Researcher: The antibody Fv covers a patch of helix, loop and strand on a bacterial XRE family transcriptional regulator, where nonpolar side chains lie among polar and acidic ones.

The target sequence: MHLQSGETLRALMKQRGFSMARMGRYAGVSQSFIHRLCTGEKRSCKPRTAEHIAEALDVPVSLLFVLKESPTRGRNVHGSSTRKGSAA

The starting Fv: VH: QVQLVQSGAEVKKPGASVKVSCKASGYSIADLIINWVRQATGQGLEWMGGMDAAKGLIGYAQKFQGRVTMTTNTAISTAYMELSSLRSEDTAVYYCVREFRFKAGSGYVVALLPWGQGTLVTVSS VL: QSVLTQPPSASGTPGQRVTISCSGSSSNIGSNHVSWYQQLPGTAPKLLIYSNYLRLSGVPDRFSGSKSGTSASLAIGGLQSEDEADYYCAAADNSVTLMTVFGGGTRLTVL

Modelled complex:
Amino acid sequence: MHLQSGETLRALMKQRGFSMARMGRYAGVSQSFIHRLCTGEKRSCKPRTAEHIAEALDVPVSLLFVLKESPTRGRNVHGSSTRKGSAA
Amino acid sequence: QVQLVQSGAEVKKPGASVKVSCKASGYSIADLIINWVRQATGQGLEWMGGMDAAKGLIGYAQKFQGRVTMTTNTAISTAYMELSSLRSEDTAVYYCVREFRFKAGSGYVVALLPWGQGTLVTVSS
Amino acid sequence: QSVLTQPPSASGTPGQRVTISCSGSSSNIGSNHVSWYQQLPGTAPKLLIYSNYLRLSGVPDRFSGSKSGTSASLAIGGLQSEDEADYYCAAADNSVTLMTVFGGGTRLTVL
Repeated sequence: MHLQSGETLRALMKQRGFSMARMGRYAGVSQSFIHRLCTGEKRSCKPRTAEHIAEALDVPVSLLFVLKESPTRGRNVHGSSTRKGSAA
Repeated sequence: QVQLVQSGAEVKKPGASVKVSCKASGYSIADLIINWVRQATGQGLEWMGGMDAAKGLIGYAQKFQGRVTMTTNTAISTAYMELSSLRSEDTAVYYCVREFRFKAGSGYVVALLPWGQGTLVTVSS
Repeated sequence: QSVLTQPPSASGTPGQRVTISCSGSSSNIGSNHVSWYQQLPGTAPKLLIYSNYLRLSGVPDRFSGSKSGTSASLAIGGLQSEDEADYYCAAADNSVTLMTVFGGGTRLTVL
């Protein structure tokens, strides 16, 4: 799944009182990973990580992350994935 | 995931009141910001008011001030909009909708989703 | 009638780009972000765009939004027949607690 805006993520975290460390613990990723999402240095994460972030912030996943697979040739494998969270 | 299910269509006479319900599933209504928006046949969307029960905040559109009342019953996760002194011009579909509101930079973002299915209220003699 | 001003109608042919304007004031669009809603006949509105330009998941990238001053614009590129719908802009308004204001709506016809 792809984060649409690191600025939006940061704004929602501020509103809900989530530090990057606390969000990392909640979502099961490092504080550094959350920081890179917020700065835009990282845009992709696992569907389950996206769900945990959205749950922590009490917003639908569709507000923060793109649910549709990006267009790729052929199958959804890892870097593209077939049975992965594509159904997510 | 929140879903909003509204009460059924109503037929009212001028001068009566109507109370439309909006039941939230999957979440407590007390944790939601709920807006009420109406739409007369062939017309645009018209904001009536909004409620943030957790913060004790209610706002009403000036046009409806004094006629509209928004309440909640948290025990059954239901929001209500009551409109009194009905007129034929109040014939419309009434929607409840969840609002996400947050500050981004210097201004507020408002995103309205999900919408209830709508409740047709017909006011006729 | 509506607080935000939109043209009442717009039209285009398949493949064209159509732009729908939305004009407000300093208390709404001038201070706050814009969202856009699509309403198909007989259905509730659906959120397309929030925070001026961010598409909700599942919205095609041929939909784009922008804001300048007290005005906003929705552009639909590569117009398709399923885009025929009513479109509404909305924003917070600072004059009333929790107030959201809407445009009057634009009916888009695909010719």

How does it sit there?

Modeller: The heavy chain's CDR-H3 lies across target Leu12, Val59, Pro60 and Leu63, while the light chain's CDR-L2 meets Gln4 and Ser62. Binder residues carry H: or L:, target residues have no prefix, and numbering is sequential along each chain. All structures and binding outcomes here are computed, not measured.

Researcher: What does H:Phe100 to Tyr do?

Modeller: This CDR-H3 phenylalanine rests on Val59, Pro60 and Leu63. The mutation is predicted to strengthen binding and gives a new running best. Tyrosine touches the same residues, so the contacts don't explain the gain, though its hydroxyl may suit a partly exposed site.

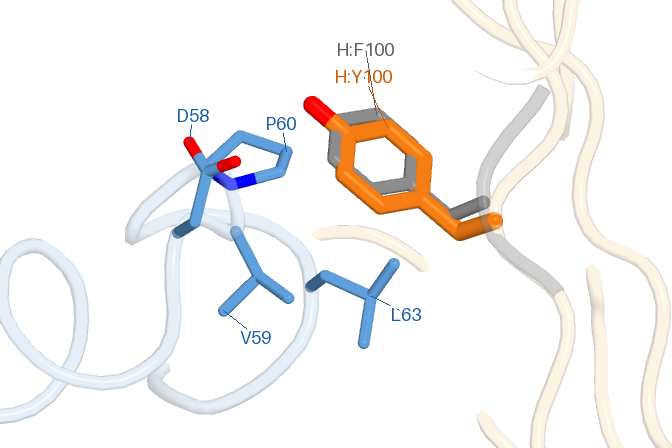
H:Phe100 to Tyr, with the old side chain gray, the new one orange, and target Asp58, Val59, Pro60 and Leu63 blue. Here and below, any dashes link polar atoms that lie close in one sampled model; only those that persist from model to model count as bonds in the text.

Researcher: And H:Lys103 to Met, in the same loop?

Modeller: The lysine only grazes Ala11 and Gln15. Predicted binding is essentially unchanged, so lysine stays. Methionine is equally peripheral, which suggests the charge matters little here.

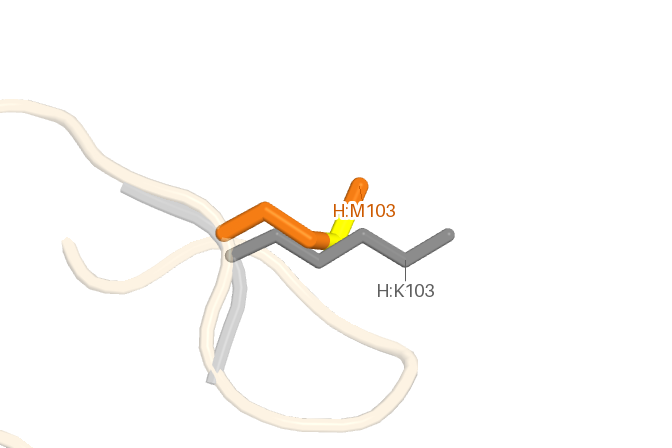
H:Lys103 to Met, with no target residue close enough to draw.

Researcher: What about H:Ser28 to Asn with L:Val96 to Leu?

Modeller: They sit in CDR-H1 and CDR-L3, neither in steady contact with the target. The mutant is predicted to bind about as well as the running best and is set aside. Neither replacement finds a lasting partner.

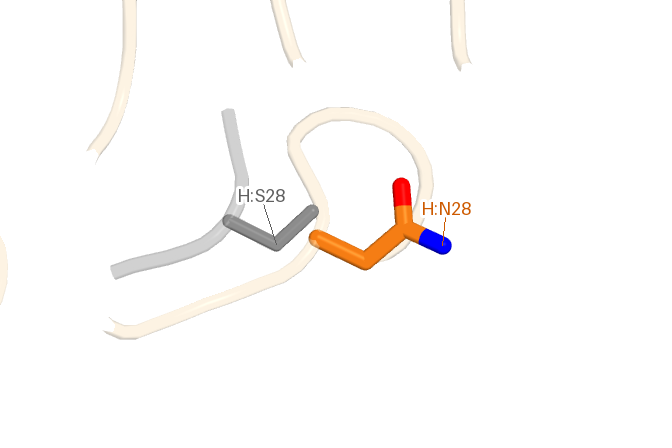
H:Ser28 to Asn, with no target residue in drawing range.

Researcher: H:Ala104 to Ile together with H:Ala111 to Val?

Modeller: Both alanines are in CDR-H3, the first brushing Glu7 and Ala11, the second Leu63. The pair is predicted to strengthen binding, and both are carried forward. H:Ile104 now lies against Glu7 and Thr8, and H:Val111 against Leu63, which H:Tyr100 stops touching. Larger aliphatic groups probably close gaps that methyls leave open, but this mutant cannot divide the credit.

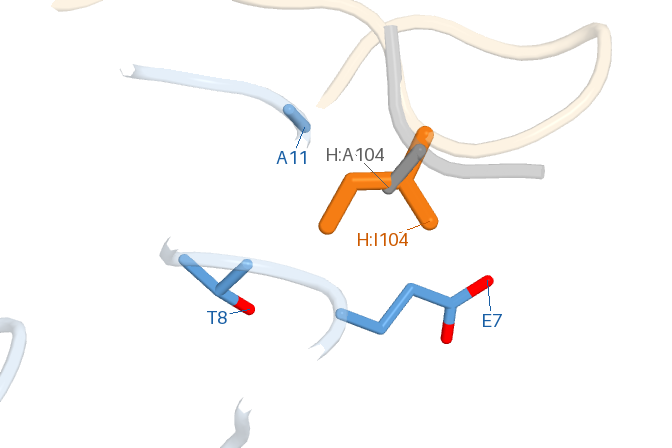
H:Ala104 to Ile beside target Glu7, Thr8 and Ala11.

Researcher: How does L:Tyr53 to Asn fare?

Modeller: Although in CDR-L2, this tyrosine has no stable target contact. Computed binding hardly moves, and the running best stands. Asparagine makes none either, so the ring seems dispensable.

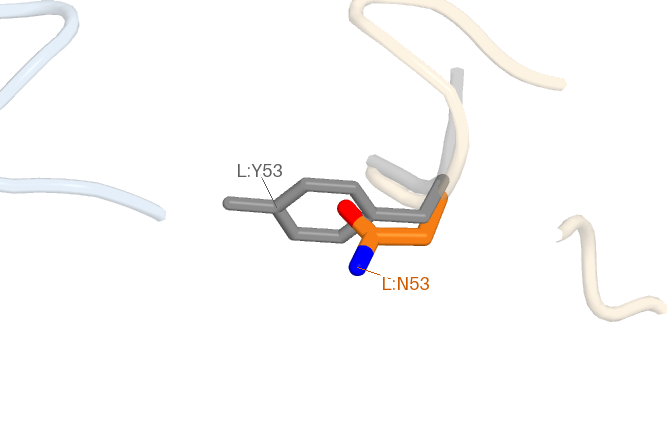
L:Tyr53 to Asn, with no target residue near enough to show.

Researcher: What happens with H:Arg98 to His and H:Phe102 to Thr?

Modeller: In CDR-H3, the arginine forms a salt bridge with Asp58, and the phenylalanine covers Thr8 and Leu12. Together the mutations are predicted to weaken binding greatly, and they are dropped. Histidine loses the bridge. Threonine keeps Leu12 and hydrogen-bonds to Gln15 but gives up Thr8, while H:Tyr100 regains Leu63. Those additions apparently cannot replace a charge pair and a broad ring.

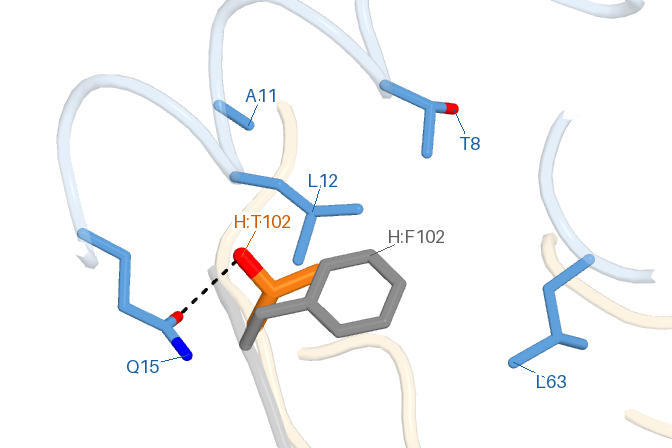
H:Phe102 to Thr among target Thr8, Ala11, Leu12, Gln15 and Leu63.

Researcher: And H:Ile104 to Leu with H:Val111 to Ala?

Modeller: The isoleucine contacts Glu7 and Thr8, the valine Leu63. Predicted binding holds level, so the running best keeps both. Leucine retains Glu7, and alanine scarcely reaches Leu63. That hints that the earlier gain owed more to a larger side chain at H:104 than to the valine.

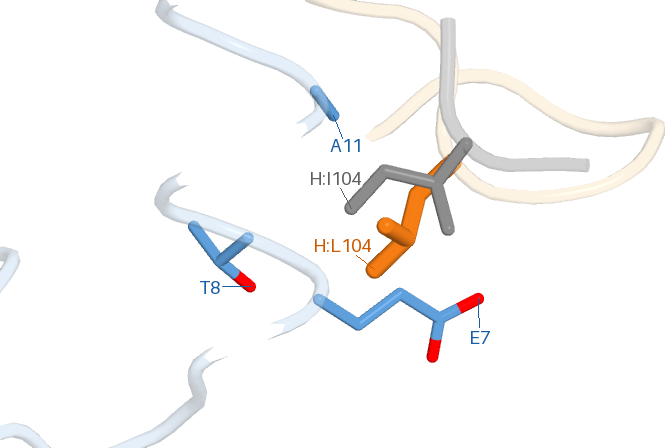
H:Ile104 to Leu near target Glu7, Thr8 and Ala11.

Researcher: What of H:Tyr100 to Phe plus H:Val111 to Leu?

Modeller: The tyrosine sits on Val59 and Pro60, the valine on Leu63. This combination is predicted to weaken binding and is not kept. Phenylalanine touches Asp58 and Val59, leaving Pro60, while leucine still meets Leu63. The loss fits the earlier preference for tyrosine over phenylalanine, although leucine's bulk could contribute.

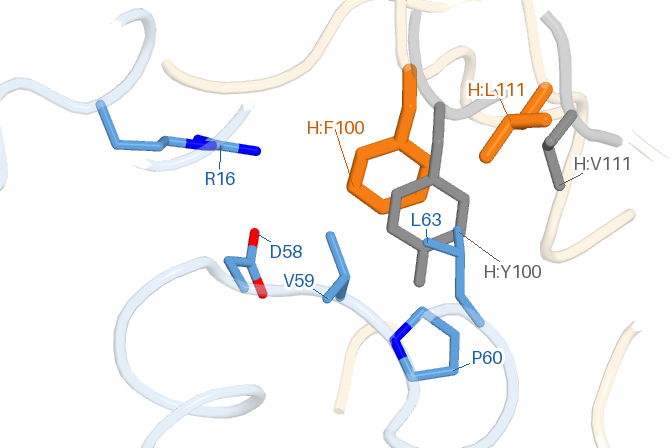
H:Tyr100 to Phe and H:Val111 to Leu with target Arg16, Asp58, Val59, Pro60 and Leu63.

Researcher: H:Ile104 to Phe alongside L:Ser57 to Tyr?

Modeller: The isoleucine leans on Glu7 and Thr8. The serine, in CDR-L2, nestles against Ser62, their backbones hydrogen-bonded. A large loss of binding is predicted, and both mutations are discarded. Phenylalanine keeps only Glu7, while tyrosine preserves the Ser62 contacts and adds Val66 and Leu67. The contacts don't explain so large a drop, but either ring may be awkward to accommodate.

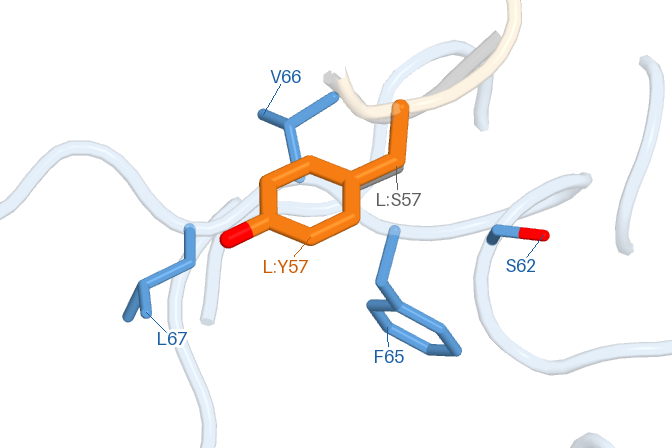
L:Ser57 to Tyr beside target Ser62, Phe65, Val66 and Leu67.

Researcher: What does H:Phe102 to Leu do alone?

Modeller: The ring spans Thr8 and Leu12 on a target helix. Replacing it is predicted to weaken binding, so phenylalanine remains. Leucine holds Leu12 but loses Thr8, and a new backbone hydrogen bond from H:Lys103 to Gln15 doesn't compensate. The site probably needs the ring's breadth to cover neighbouring helical turns.

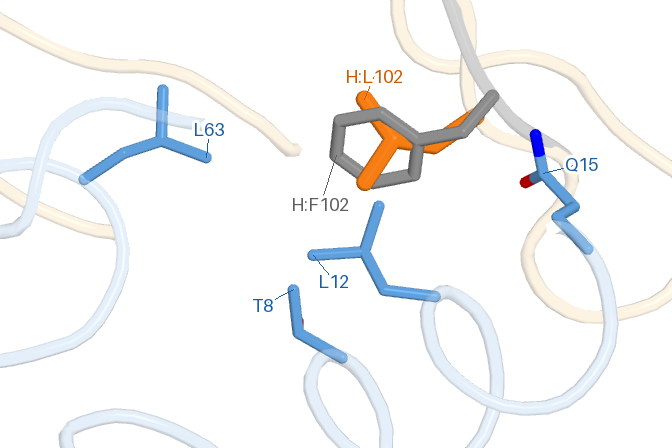
H:Phe102 to Leu with target Thr8, Leu12, Gln15 and Leu63.

Researcher: How about H:Arg98 to Pro and L:Leu54 to Asn?

Modeller: The arginine pairs with Asp58, and the CDR-L2 leucine touches Ser5. Predicted binding weakens, and neither mutation is adopted. Proline has no steady contact, while asparagine lies against Gln4 instead. Losing the salt bridge is a likely cause, though proline's backbone constraint or the light-chain change may share the blame.

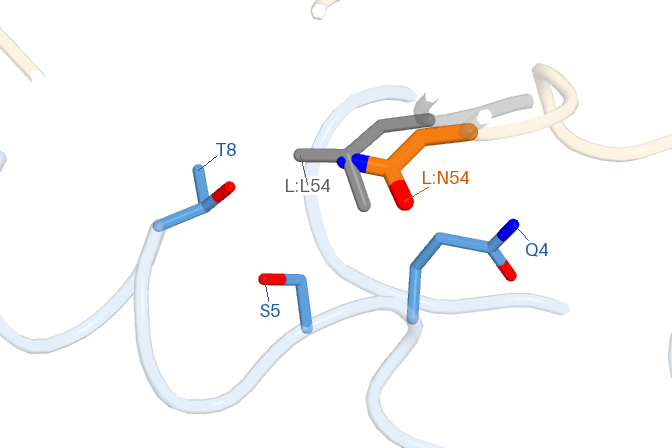
L:Leu54 to Asn near target Gln4, Ser5 and Thr8.

Researcher: And H:Tyr100 to Thr with L:Ser57 to Gly?

Modeller: The tyrosine covers Val59 and Pro60, and the serine holds Ser62. There is no appreciable change in predicted binding, so the running best stays. Threonine only skims Leu12 and Val59, and glycine keeps just the backbone hydrogen bond. The binder shifts, letting H:Arg98 press against Asp58 and bond to its backbone, though near the like-charged Arg16. That closer grip may offset the lost packing.

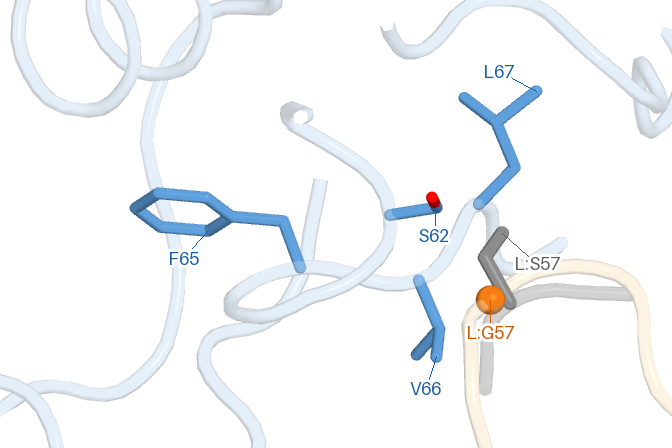
L:Ser57 to Gly beside target Ser62, Phe65, Val66 and Leu67.

Researcher: What about H:Ser28 to Asn paired with L:His33 to Tyr?

Modeller: These CDR-H1 and CDR-L1 residues have no persistent target contact. The pair is predicted to strengthen binding, making this mutant the running best. The new residues have none either, so contacts offer no explanation. H:Asn28 appeared earlier in a neutral pair, which points tentatively to L:Tyr33, but that mutation is not isolated.

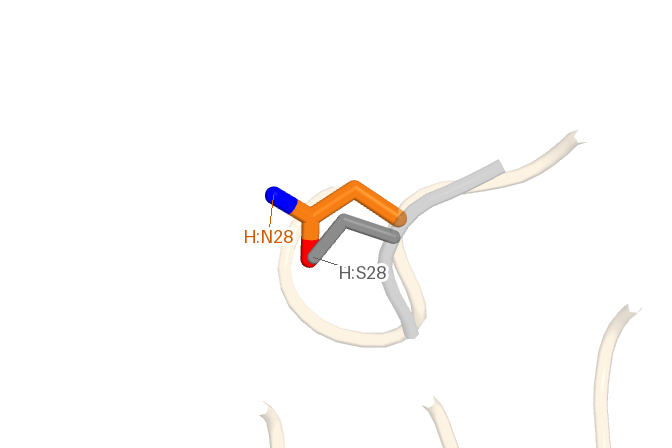
H:Ser28 to Asn, with the old binder laid onto the new pose and no target residue close enough to draw.

Researcher: H:Pro114 to Arg and L:Ser57 to Arg?

Modeller: The CDR-H3 proline has no regular target partner, while the serine bonds to Ser62 and touches it and Val66. These mutations are predicted to weaken binding and are left behind. The binder moves, with H:Arg114 grazing Pro60 and H:Leu113 settling against it. L:Arg57 keeps the serine's contacts and adds Leu67. Losing proline's rigidity or adding bulky positive groups may outweigh those gains.

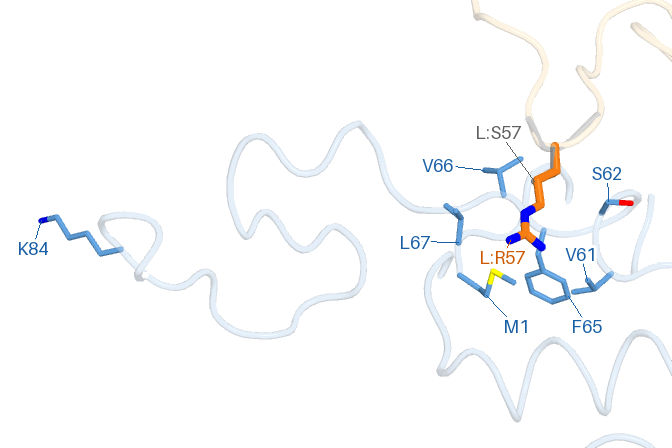
L:Ser57 to Arg among target residues including Ser62, Phe65, Val66 and Leu67.

Researcher: What comes of L:Asn32 to His with L:Tyr53 to Asn?

Modeller: Neither the CDR-L1 asparagine nor the CDR-L2 tyrosine reliably touches the target. Modelled binding is much the same, and the mutant is not retained. The pose shifts, but both positions still lack steady contacts.

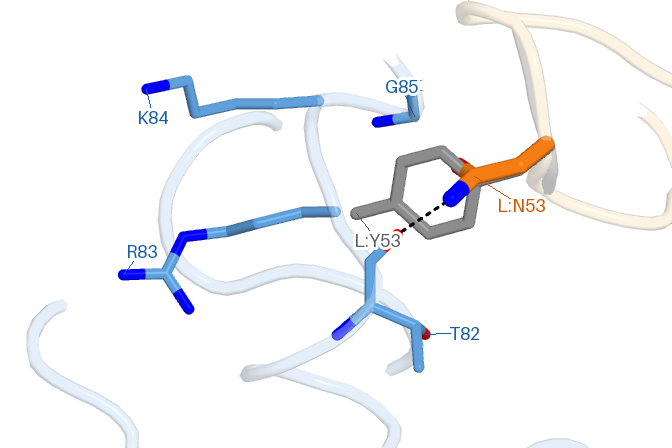
L:Tyr53 to Asn, with the old binder laid onto the new pose, near target Thr82, Arg83, Lys84 and Gly85.

Researcher: And L:Asn32 to His by itself?

Modeller: Again the asparagine starts without a firm contact. The mutation is predicted to leave binding about where it was, so asparagine stays. Histidine gains no partner, and a new hydrogen bond between L:Tyr50 and Gln4 brings no evident benefit.

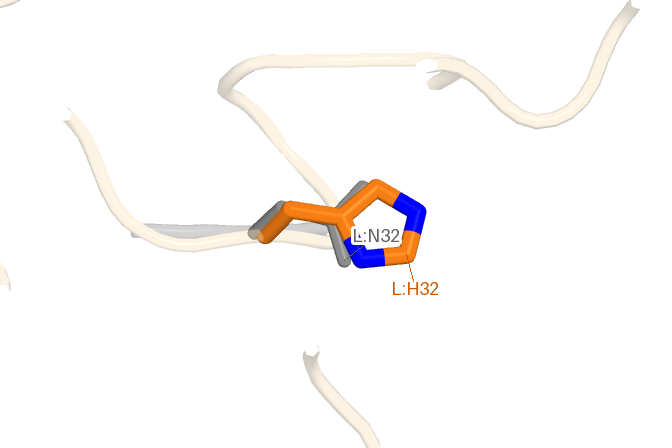
L:Asn32 to His, with no target residue within drawing distance.

Researcher: How do L:Tyr50 to Leu and L:Leu56 to Gly fare?

Modeller: The framework tyrosine lies on Leu63 and hydrogen-bonds to its backbone, while the CDR-L2 leucine covers Ser62 and Leu63. Weaker binding is predicted, so both originals stay. L:Leu50 still touches Leu63 but lacks the bonding hydroxyl, and glycine loses contact. As the binder shifts, L:Leu54 gains Gln4, but H:Val111 leaves Leu63 and L:Ser57 leaves Ser62. One or both original residues probably help seat their neighbours.

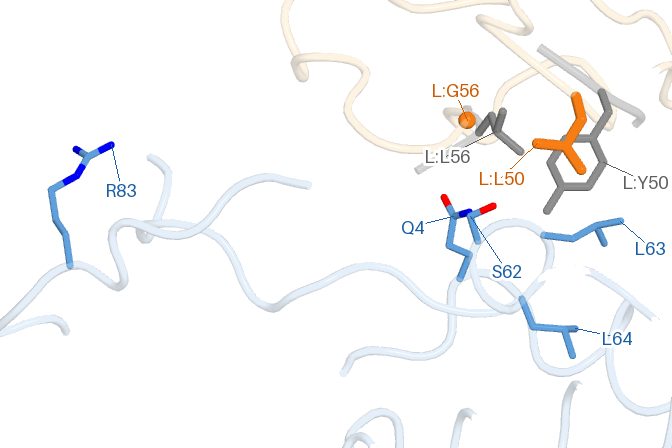
L:Tyr50 to Leu and L:Leu56 to Gly with target Gln4, Ser62, Leu63, Leu64 and Arg83.

Researcher: What about H:Phe102 to Glu with H:Ile104 to Val?

Modeller: The phenylalanine rests on Thr8 and Leu12, the isoleucine on Glu7. The pair is predicted to weaken binding sharply and is rejected. The mutant cannot be placed reliably on the target, so its contacts are unknown. A carboxylate facing nonpolar Leu12, near acidic Glu7, is a plausible cause, though the shorter valine may add to it.

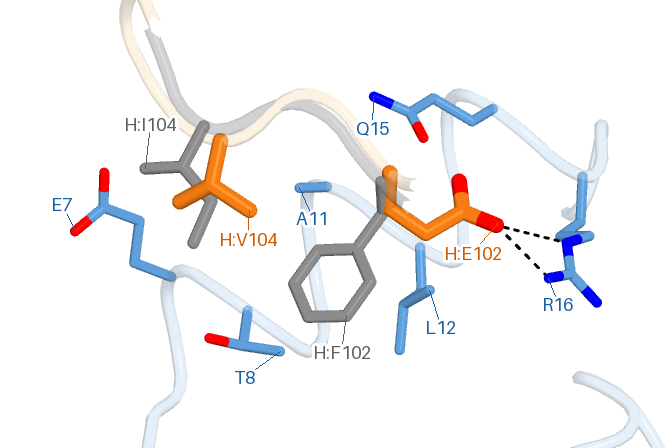
H:Phe102 to Glu and H:Ile104 to Val with target Glu7, Thr8, Ala11, Leu12, Gln15 and Arg16.

Researcher: Which design comes out best overall?

Modeller: The one carrying H:Asn28, H:Tyr100, H:Ile104, H:Val111 and L:Tyr33. It is predicted to bind far more strongly than the start, with moderate confidence in its modelled interface.

Its sequence: VH: QVQLVQSGAEVKKPGASVKVSCKASGYNIADLIINWVRQATGQGLEWMGGMDAAKGLIGYAQKFQGRVTMTTNTAISTAYMELSSLRSEDTAVYYCVREYRFKIGSGYVVVLLPWGQGTLVTVSS VL: QSVLTQPPSASGTPGQRVTISCSGSSSNIGSNYVSWYQQLPGTAPKLLIYSNYLRLSGVPDRFSGSKSGTSASLAIGGLQSEDEADYYCAAADNSVTLMTVFGGGTRLTVL

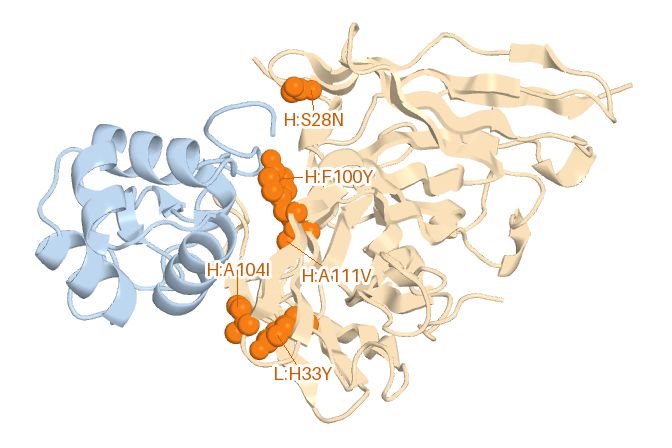
The whole final complex, with the target pale blue, the binder pale orange and side chains that differ from the start as orange spheres.

Researcher: So what does this target want from a binder?

Modeller: In CDR-H3, the predictions favor arginine at H:98 opposite Asp58 and phenylalanine at H:102 across Thr8 and Leu12. They prefer tyrosine to phenylalanine at H:100, over Val59 and Pro60, although threonine is tolerated in a shifted double mutant. Isoleucine or leucine suits H:104 beside Glu7, while valine at H:111 seems optional. On the light chain, they favor L:Tyr50 and L:Leu56 around Leu63, and a small residue at L:57, whose backbone bonds to Ser62. Backbone bonds from H:Arg101 to Gln15 and L:Arg55 to Gln4 complete the interface, and H:Asn28 with L:Tyr33 is favored for unclear reasons.

The predictions argue against shrinking or charging H:102, removing the Asp58 salt bridge, trimming the light-chain cover over Leu63, or putting bulk at L:57. Most of those warnings come from paired mutations, so the case for keeping H:Phe102 is the most direct.